Nanobody substitutions against a bacterial DUF2249 protein

A leucine on a helix of the target, a bacterial DUF2249 domain-containing protein, sits among several side chains of the starting nanobody. There are no binding measurements here: every structure and outcome is a computed prediction.

Target: MSQAVTNDLDVRLLAPRDKHATIFARLLELTPGDALRIFNDHDPKPLQYQLQAEHAGEFSWEPEQQGPEEWIIRIRRVISAA

Starting nanobody: QVQLVESGGGLVQAGDSLRLSCAASGLTDNNYIFGWFRQAPGREREFVASINWKRGITYGTDSVKGRFAISRDNAKNTMYLQMNSLKPEDTAVYYCAARRSSSSTDEYQYWGQGTQVTVSS

Predicted starting complex, target first:
């Protein structure tokens, strides 16, 4: 069986204009079971809410660190049958 | 405070490679984001690539993807931009920049004075 892969993305590195679009493109490219681990300087609540609203059930939100200076969240594409 | 000095620019032919350096001084710790920007005559300054100084995680824009690589050497407090397969449209003044990684704004606060890269066809 293939090993699950985690890709790192520091959202502070992205061009300011397109952060959410860039993050979503990376998430939608994930193979089921793989994850994007994001690093941020604040709790990324808007991203979490948008995932819930537009992609409910498609990703799990797995906090690894919740501040106070750095937030690290693993966002895993769920392995599930349609 | 934080001071940034670029070097390594010059005149090259299309297809050549060039490595830019950004020497940093005055860093208080590793909690910085460093970036490369460029500005061609008559155009707005554009983002090229960035690196999280502490973790080494990088990002580069699509226009340079696969051709440019950003890196750093923490022991020398120096960031690099390796530019391969250069094209005339890469001609610009290249700036290194830095910001605190914990800043609430995405704007870079510290800037070098720039180094000219000219790519002739």

Numbering is sequential along each chain. That leucine, target Leu13, meets binder Ile33, Ser50, Ile57 and Tyr59. Each variant is made from and compared with the parent, the best design so far.

1. What does Ser103Glu do to predicted binding strength? Prediction: It is essentially unaffected, and the parent stays. This CDR3 position only grazes target Asp41 with either side chain, so the added charge seems to matter little.

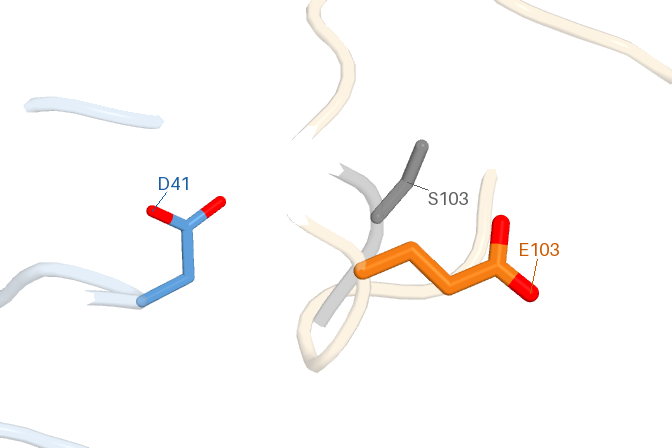
Ser103Glu near target Asp41, with the old side chain gray, the new one orange and target residues blue. Throughout, dashed lines are the polar contacts of just the one model drawn; only those that persist from model to model count as bonds in the text.

2. How does Arg55Tyr compare with the parent? Prediction: It probably outperforms the parent and replaces it. In CDR2, arginine lies against target Phe39 and forms a salt bridge with Glu70. Tyrosine packs against both and hydrogen-bonds to Glu70, so its ring may add contact while preserving a polar link.

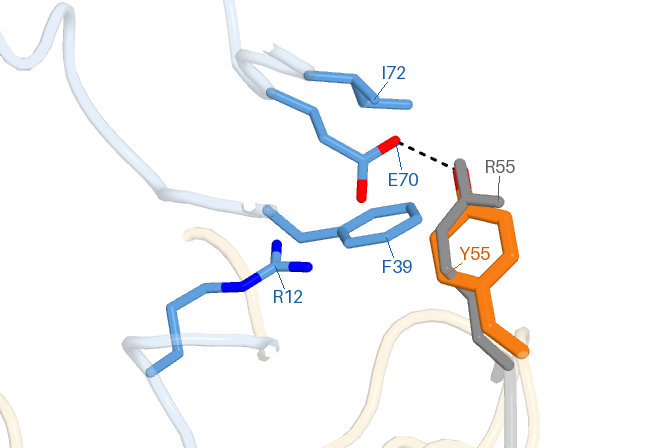
Arg55Tyr with target Phe39 and Glu70.

3. Is Ser102Thr expected to bind more strongly than the parent? Prediction: No, about equally, and it is set aside. This CDR3 serine brushes target Asp41 and Glu69. Threonine, with an extra methyl group, rests against Glu69 without evident benefit.

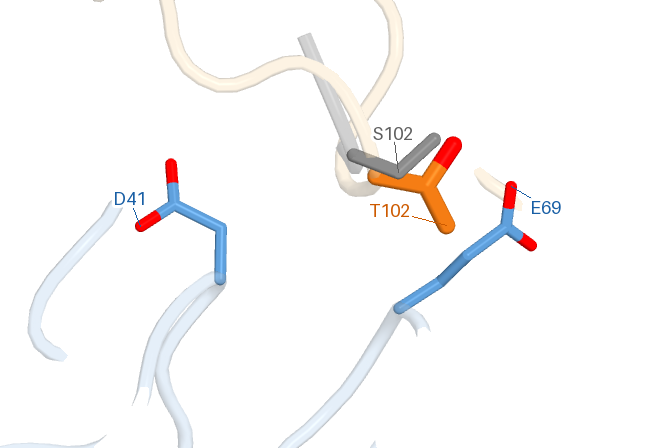
Ser102Thr with target Asp41 and Glu69.

4. How does Ser50Met affect predicted binding strength? Prediction: It falls sharply, and the parent stays. The CDR2 serine touches target Leu13 and hydrogen-bonds to its backbone. The variant has no reliable docking arrangement, perhaps because methionine is too long and cannot donate that bond.

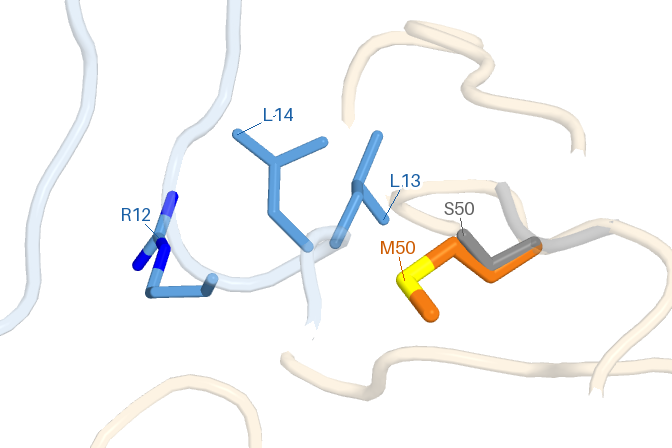
Ser50Met overlaid on the parent's pose, near target Arg12, Leu13 and Leu14.

5. How does Ser104Gly fare against the parent? Prediction: It probably does better, and it becomes the parent. Serine makes no lasting target contact from CDR3, whereas the glycine backbone hydrogen-bonds to target Asp41, a plausible source of the gain.

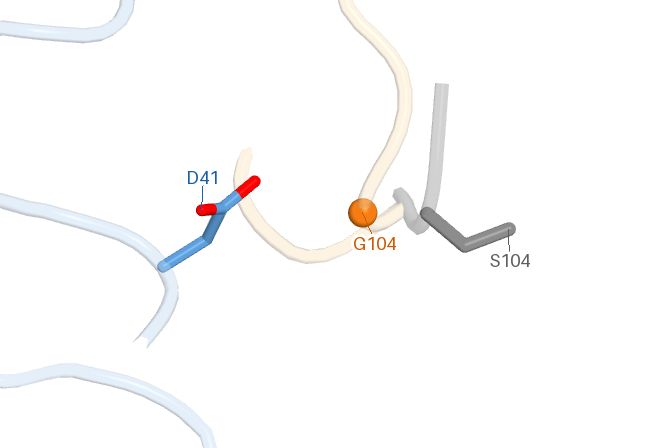
Ser104Gly with target Asp41.

6. Is Ser50Pro/Asp106Gly a stronger predicted binder? Prediction: No, weaker, so the parent stays. Proline touches target Leu13 but lacks serine's hydrogen bond, and binder Ile57 loses Leu13. In CDR3, glycine gives up aspartate's packing on target Pro16 and salt bridge with Lys19. Either substitution could be responsible.

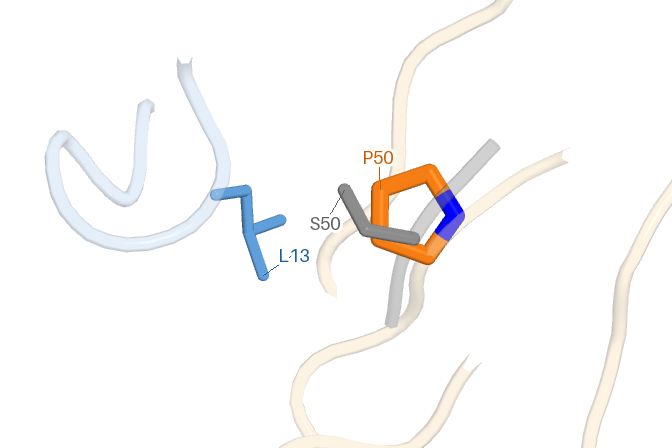
Ser50Pro with target Leu13.

7. What is the impact of Tyr59Glu on predicted binding strength? Prediction: It drops steeply, and the parent stays. The CDR2 tyrosine covers target Leu13 and Leu14, and the variant finds no convincing placement. Losing the ring's nonpolar contact may be costly in this parent.

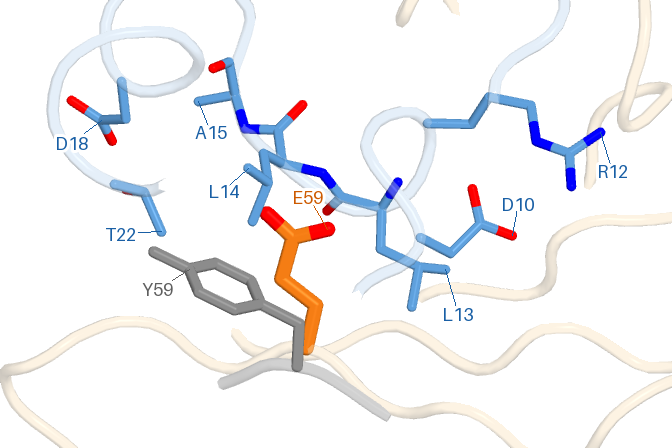
Tyr59Glu overlaid on the parent's pose, near target Leu13, Leu14 and Asp18.

8. How does Tyr59Gly measure up to the parent? Prediction: It probably underperforms and is dropped. Glycine only skims target Leu13 and leaves Leu14 uncovered. Binder Ser102 gains contact with target Glu69, apparently too little to compensate.

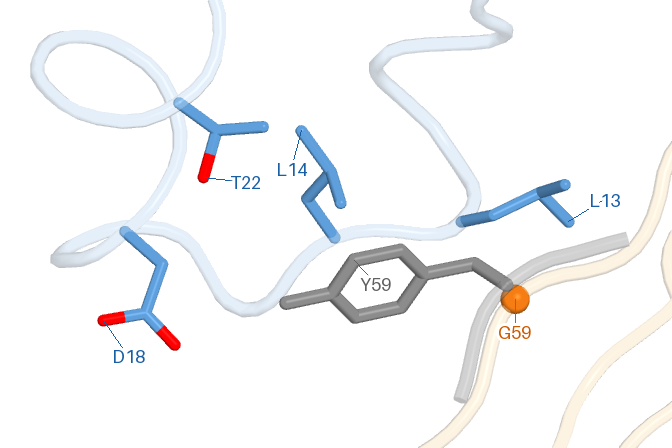
Tyr59Gly with target Leu13 and Leu14.

9. Is Tyr59Asn/Asp106Gln predicted to bind more tightly? Prediction: No, less tightly, so the parent stays. Asparagine touches target Leu13 and hydrogen-bonds to its backbone, but loses Leu14, while binder Ser50 and Ile57 both lose Leu13. Neutral glutamine keeps target Pro16 without the Lys19 salt bridge. The two effects cannot be separated.

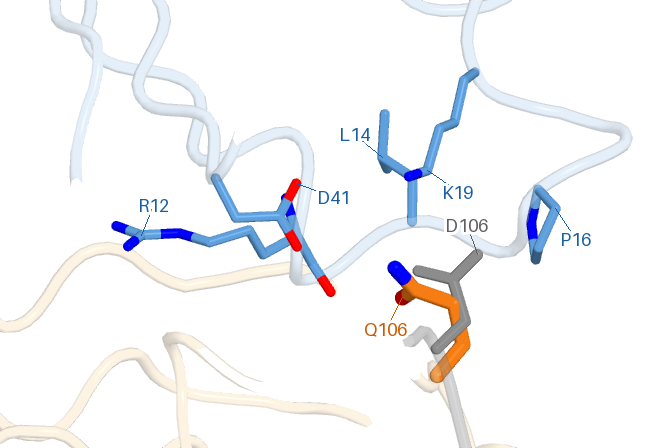
Asp106Gln with target Pro16 and Lys19.

10. What does Gly104Arg do to predicted binding strength? Prediction: It changes little, and glycine stays. Arginine hydrogen-bonds to the backbone of target Asp41 and packs against Asp41 and His42, while binder Ser102 reaches target Glu69. A bond to Asp41, which both residues make, may matter more than size here.

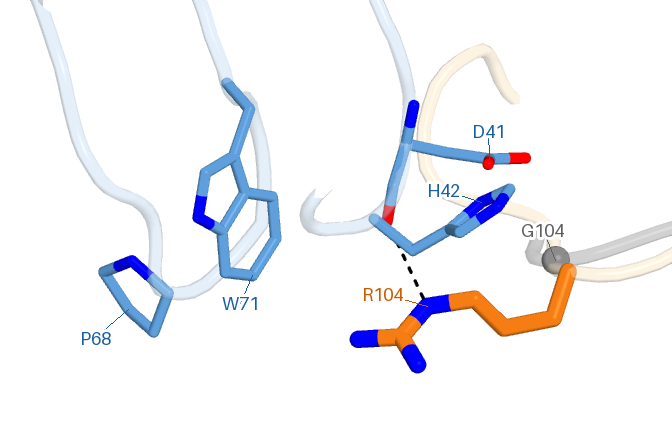
Gly104Arg with target Asp41 and His42.

11. How does Tyr55Phe compare with the parent? Prediction: It probably underperforms, so tyrosine stays. Phenylalanine keeps the packing on target Phe39 and Glu70 but cannot hydrogen-bond to Glu70. Only the hydroxyl differs, which suggests that this bond contributes.

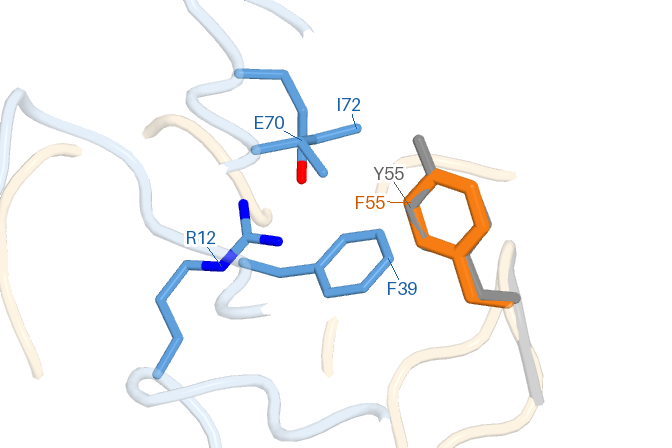
Tyr55Phe with target Phe39 and Glu70.

12. Is Asn52Gly/Ile57Thr a stronger predicted binder? Prediction: No, far weaker, and it is dropped. In the parent's CDR2, Asn52 hydrogen-bonds to target Asp10, and Ile57 spans target Asp8, Asp10, Leu13 and Phe39. The variant cannot be placed reliably. Smaller side chains may leave this patch underfilled, though neither substitution is tested alone.

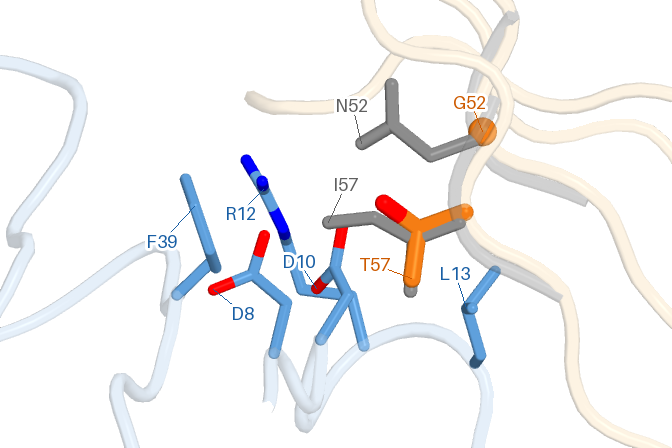
Asn52Gly/Ile57Thr overlaid on the parent's pose, near target Asp8, Asp10, Leu13 and Phe39.

13. How does Ile33Phe/Asp106Tyr affect predicted binding strength? Prediction: It decreases greatly, and the parent stays. Ile33 in CDR1 normally sits against target Arg12 and Leu13, and Asp106 against target Pro16 and Lys19. No dependable complex emerges. Crowding by either ring, or the missing salt bridge, could explain this.

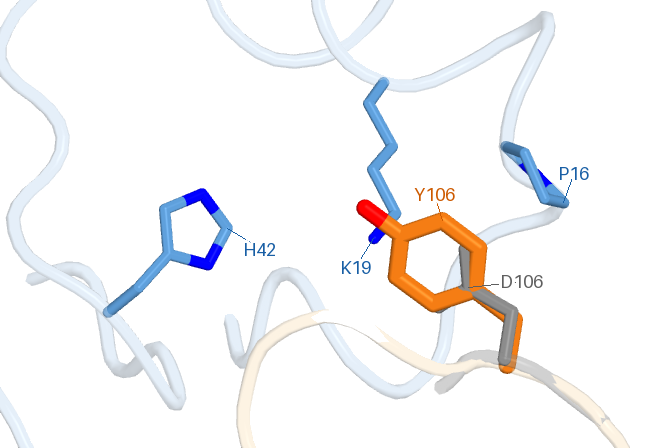
Asp106Tyr overlaid on the parent's pose, near target Pro16 and Lys19.

14. How does Ile33Leu/Ser102Gly fare against the parent? Prediction: It probably does worse and is dropped. Leucine keeps isoleucine's contacts with target Arg12 and Leu13. Glycine, like serine, only brushes target Asp41 and Glu69, and now also Arg12. These contacts do not explain the decline.

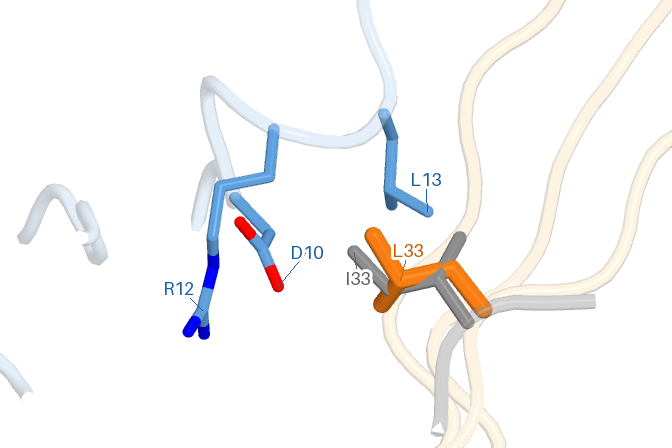
Ile33Leu with target Arg12 and Leu13.

15. Is Arg99Lys/Ser102Thr expected to bind more strongly? Prediction: Yes, and both substitutions are carried forward. In CDR3, lysine keeps arginine's hydrogen bond to the backbone of target Arg12, and threonine firms up the contact with target Glu69. Threonine alone is neutral in variant 3, hinting at a role for lysine or the combination, but lysine is never tested alone.

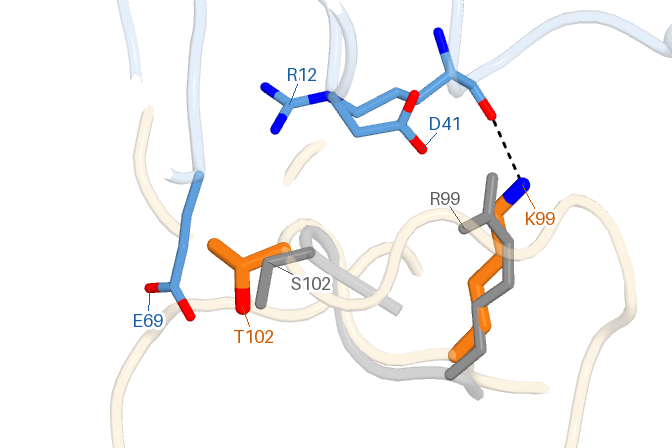
Arg99Lys/Ser102Thr with target Arg12, Asp41 and Glu69.

16. What is the impact of Ser50Asn on predicted binding strength? Prediction: It is about the same, and serine stays. Asparagine preserves both the packing on target Leu13 and the bond to its backbone, suggesting that a compact hydrogen-bond donor suffices. Binder Lys54 gains a salt bridge with target Glu70, without clear benefit.

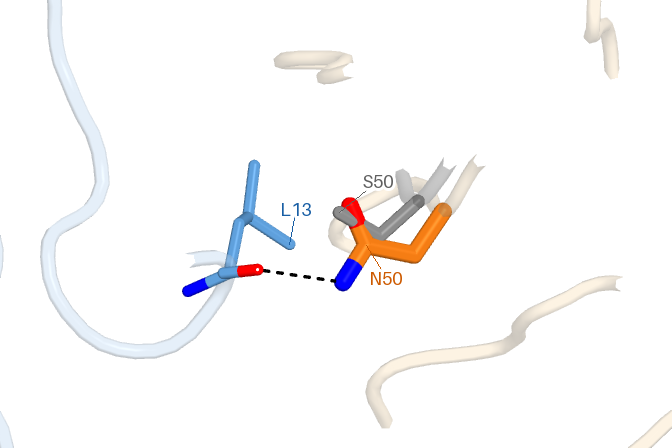
Ser50Asn with target Leu13.

17. How does Asn52Ser/Tyr59Glu compare with the parent? Prediction: It probably outperforms the parent and replaces it. Serine loses the hydrogen bond to target Asp10, merely grazing Asp10 and Leu13. Glutamate keeps tyrosine's contacts with target Leu13 and Leu14, adds Leu9 and forms a salt bridge with Arg26. Binder Lys54 also pairs with target Glu70. Tyr59Glu alone fares badly in variant 7, so its effect seems to depend on context. Ser52 may let CDR2 settle differently, but the parent has also gained Lys99 and Thr102 since then.

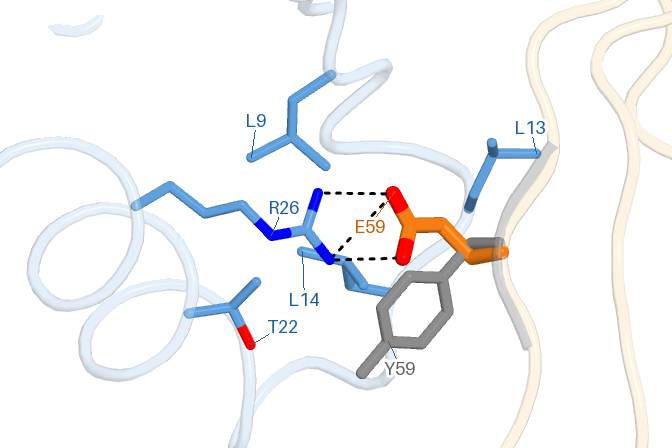
Tyr59Glu with target Leu9, Leu13, Leu14 and Arg26.

18. Is Ile33Phe/Ile57Phe a stronger predicted binder? Prediction: No, much weaker, and the parent stays. Both isoleucines touch target Leu13, with Ile33 also on target Arg12 and Ile57 on target Asp8, Asp10 and Phe39. The variant has no trustworthy docked structure, possibly because one or both rings overfill the space.

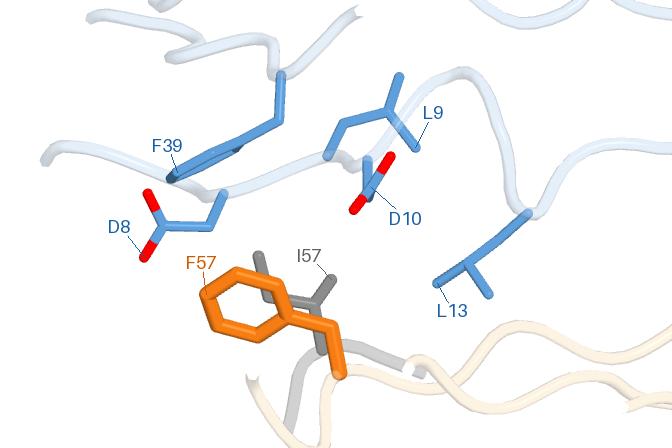
Ile57Phe overlaid on the parent's pose, near target Asp8, Asp10, Leu13 and Phe39.

The best design overall is variant 17, carrying Asn52Ser/Arg55Tyr/Tyr59Glu/Arg99Lys/Ser102Thr/Ser104Gly. It is predicted to do far better than the starting nanobody, with a confidently modelled interface.

Final nanobody: QVQLVESGGGLVQAGDSLRLSCAASGLTDNNYIFGWFRQAPGREREFVASISWKYGITEGTDSVKGRFAISRDNAKNTMYLQMNSLKPEDTAVYYCAAKRSTSGTDEYQYWGQGTQVTVSS

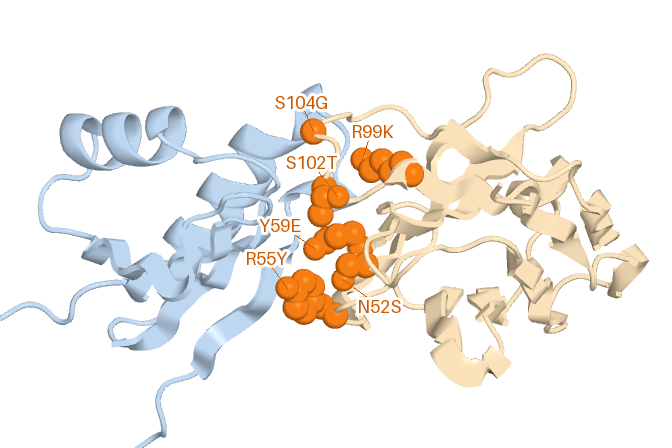
The final complex, with the target pale blue, the binder pale orange and side chains that differ from the start as orange spheres.

The predictions favor a close fit around target Leu13: isoleucines at binder positions 33 and 57, and serine or asparagine at 50 to bond to the target backbone. At binder 55 they favor tyrosine, whose ring meets target Phe39 and whose hydroxyl can reach Glu70, also the partner of binder Lys54. Binder 59 should cover target Leu13 and Leu14, either as tyrosine or, in the final context with Ser52, as a glutamate reaching target Arg26.

In CDR3, the favored design has Lys99 and Ser101 hydrogen-bonding to target Arg12, Thr102 against target Glu69, and Asp106 paired with target Lys19. Glycine and arginine serve equally at binder 104, although the bond from Gly104 to target Asp41 is not evident in the final model.

The predictions argue against methionine at binder 50, phenylalanine at 55 and glycine at 59. Variants that replace Ile33, Ile57 or Asp106 all fare worse too, though these residues are only ever changed in combination.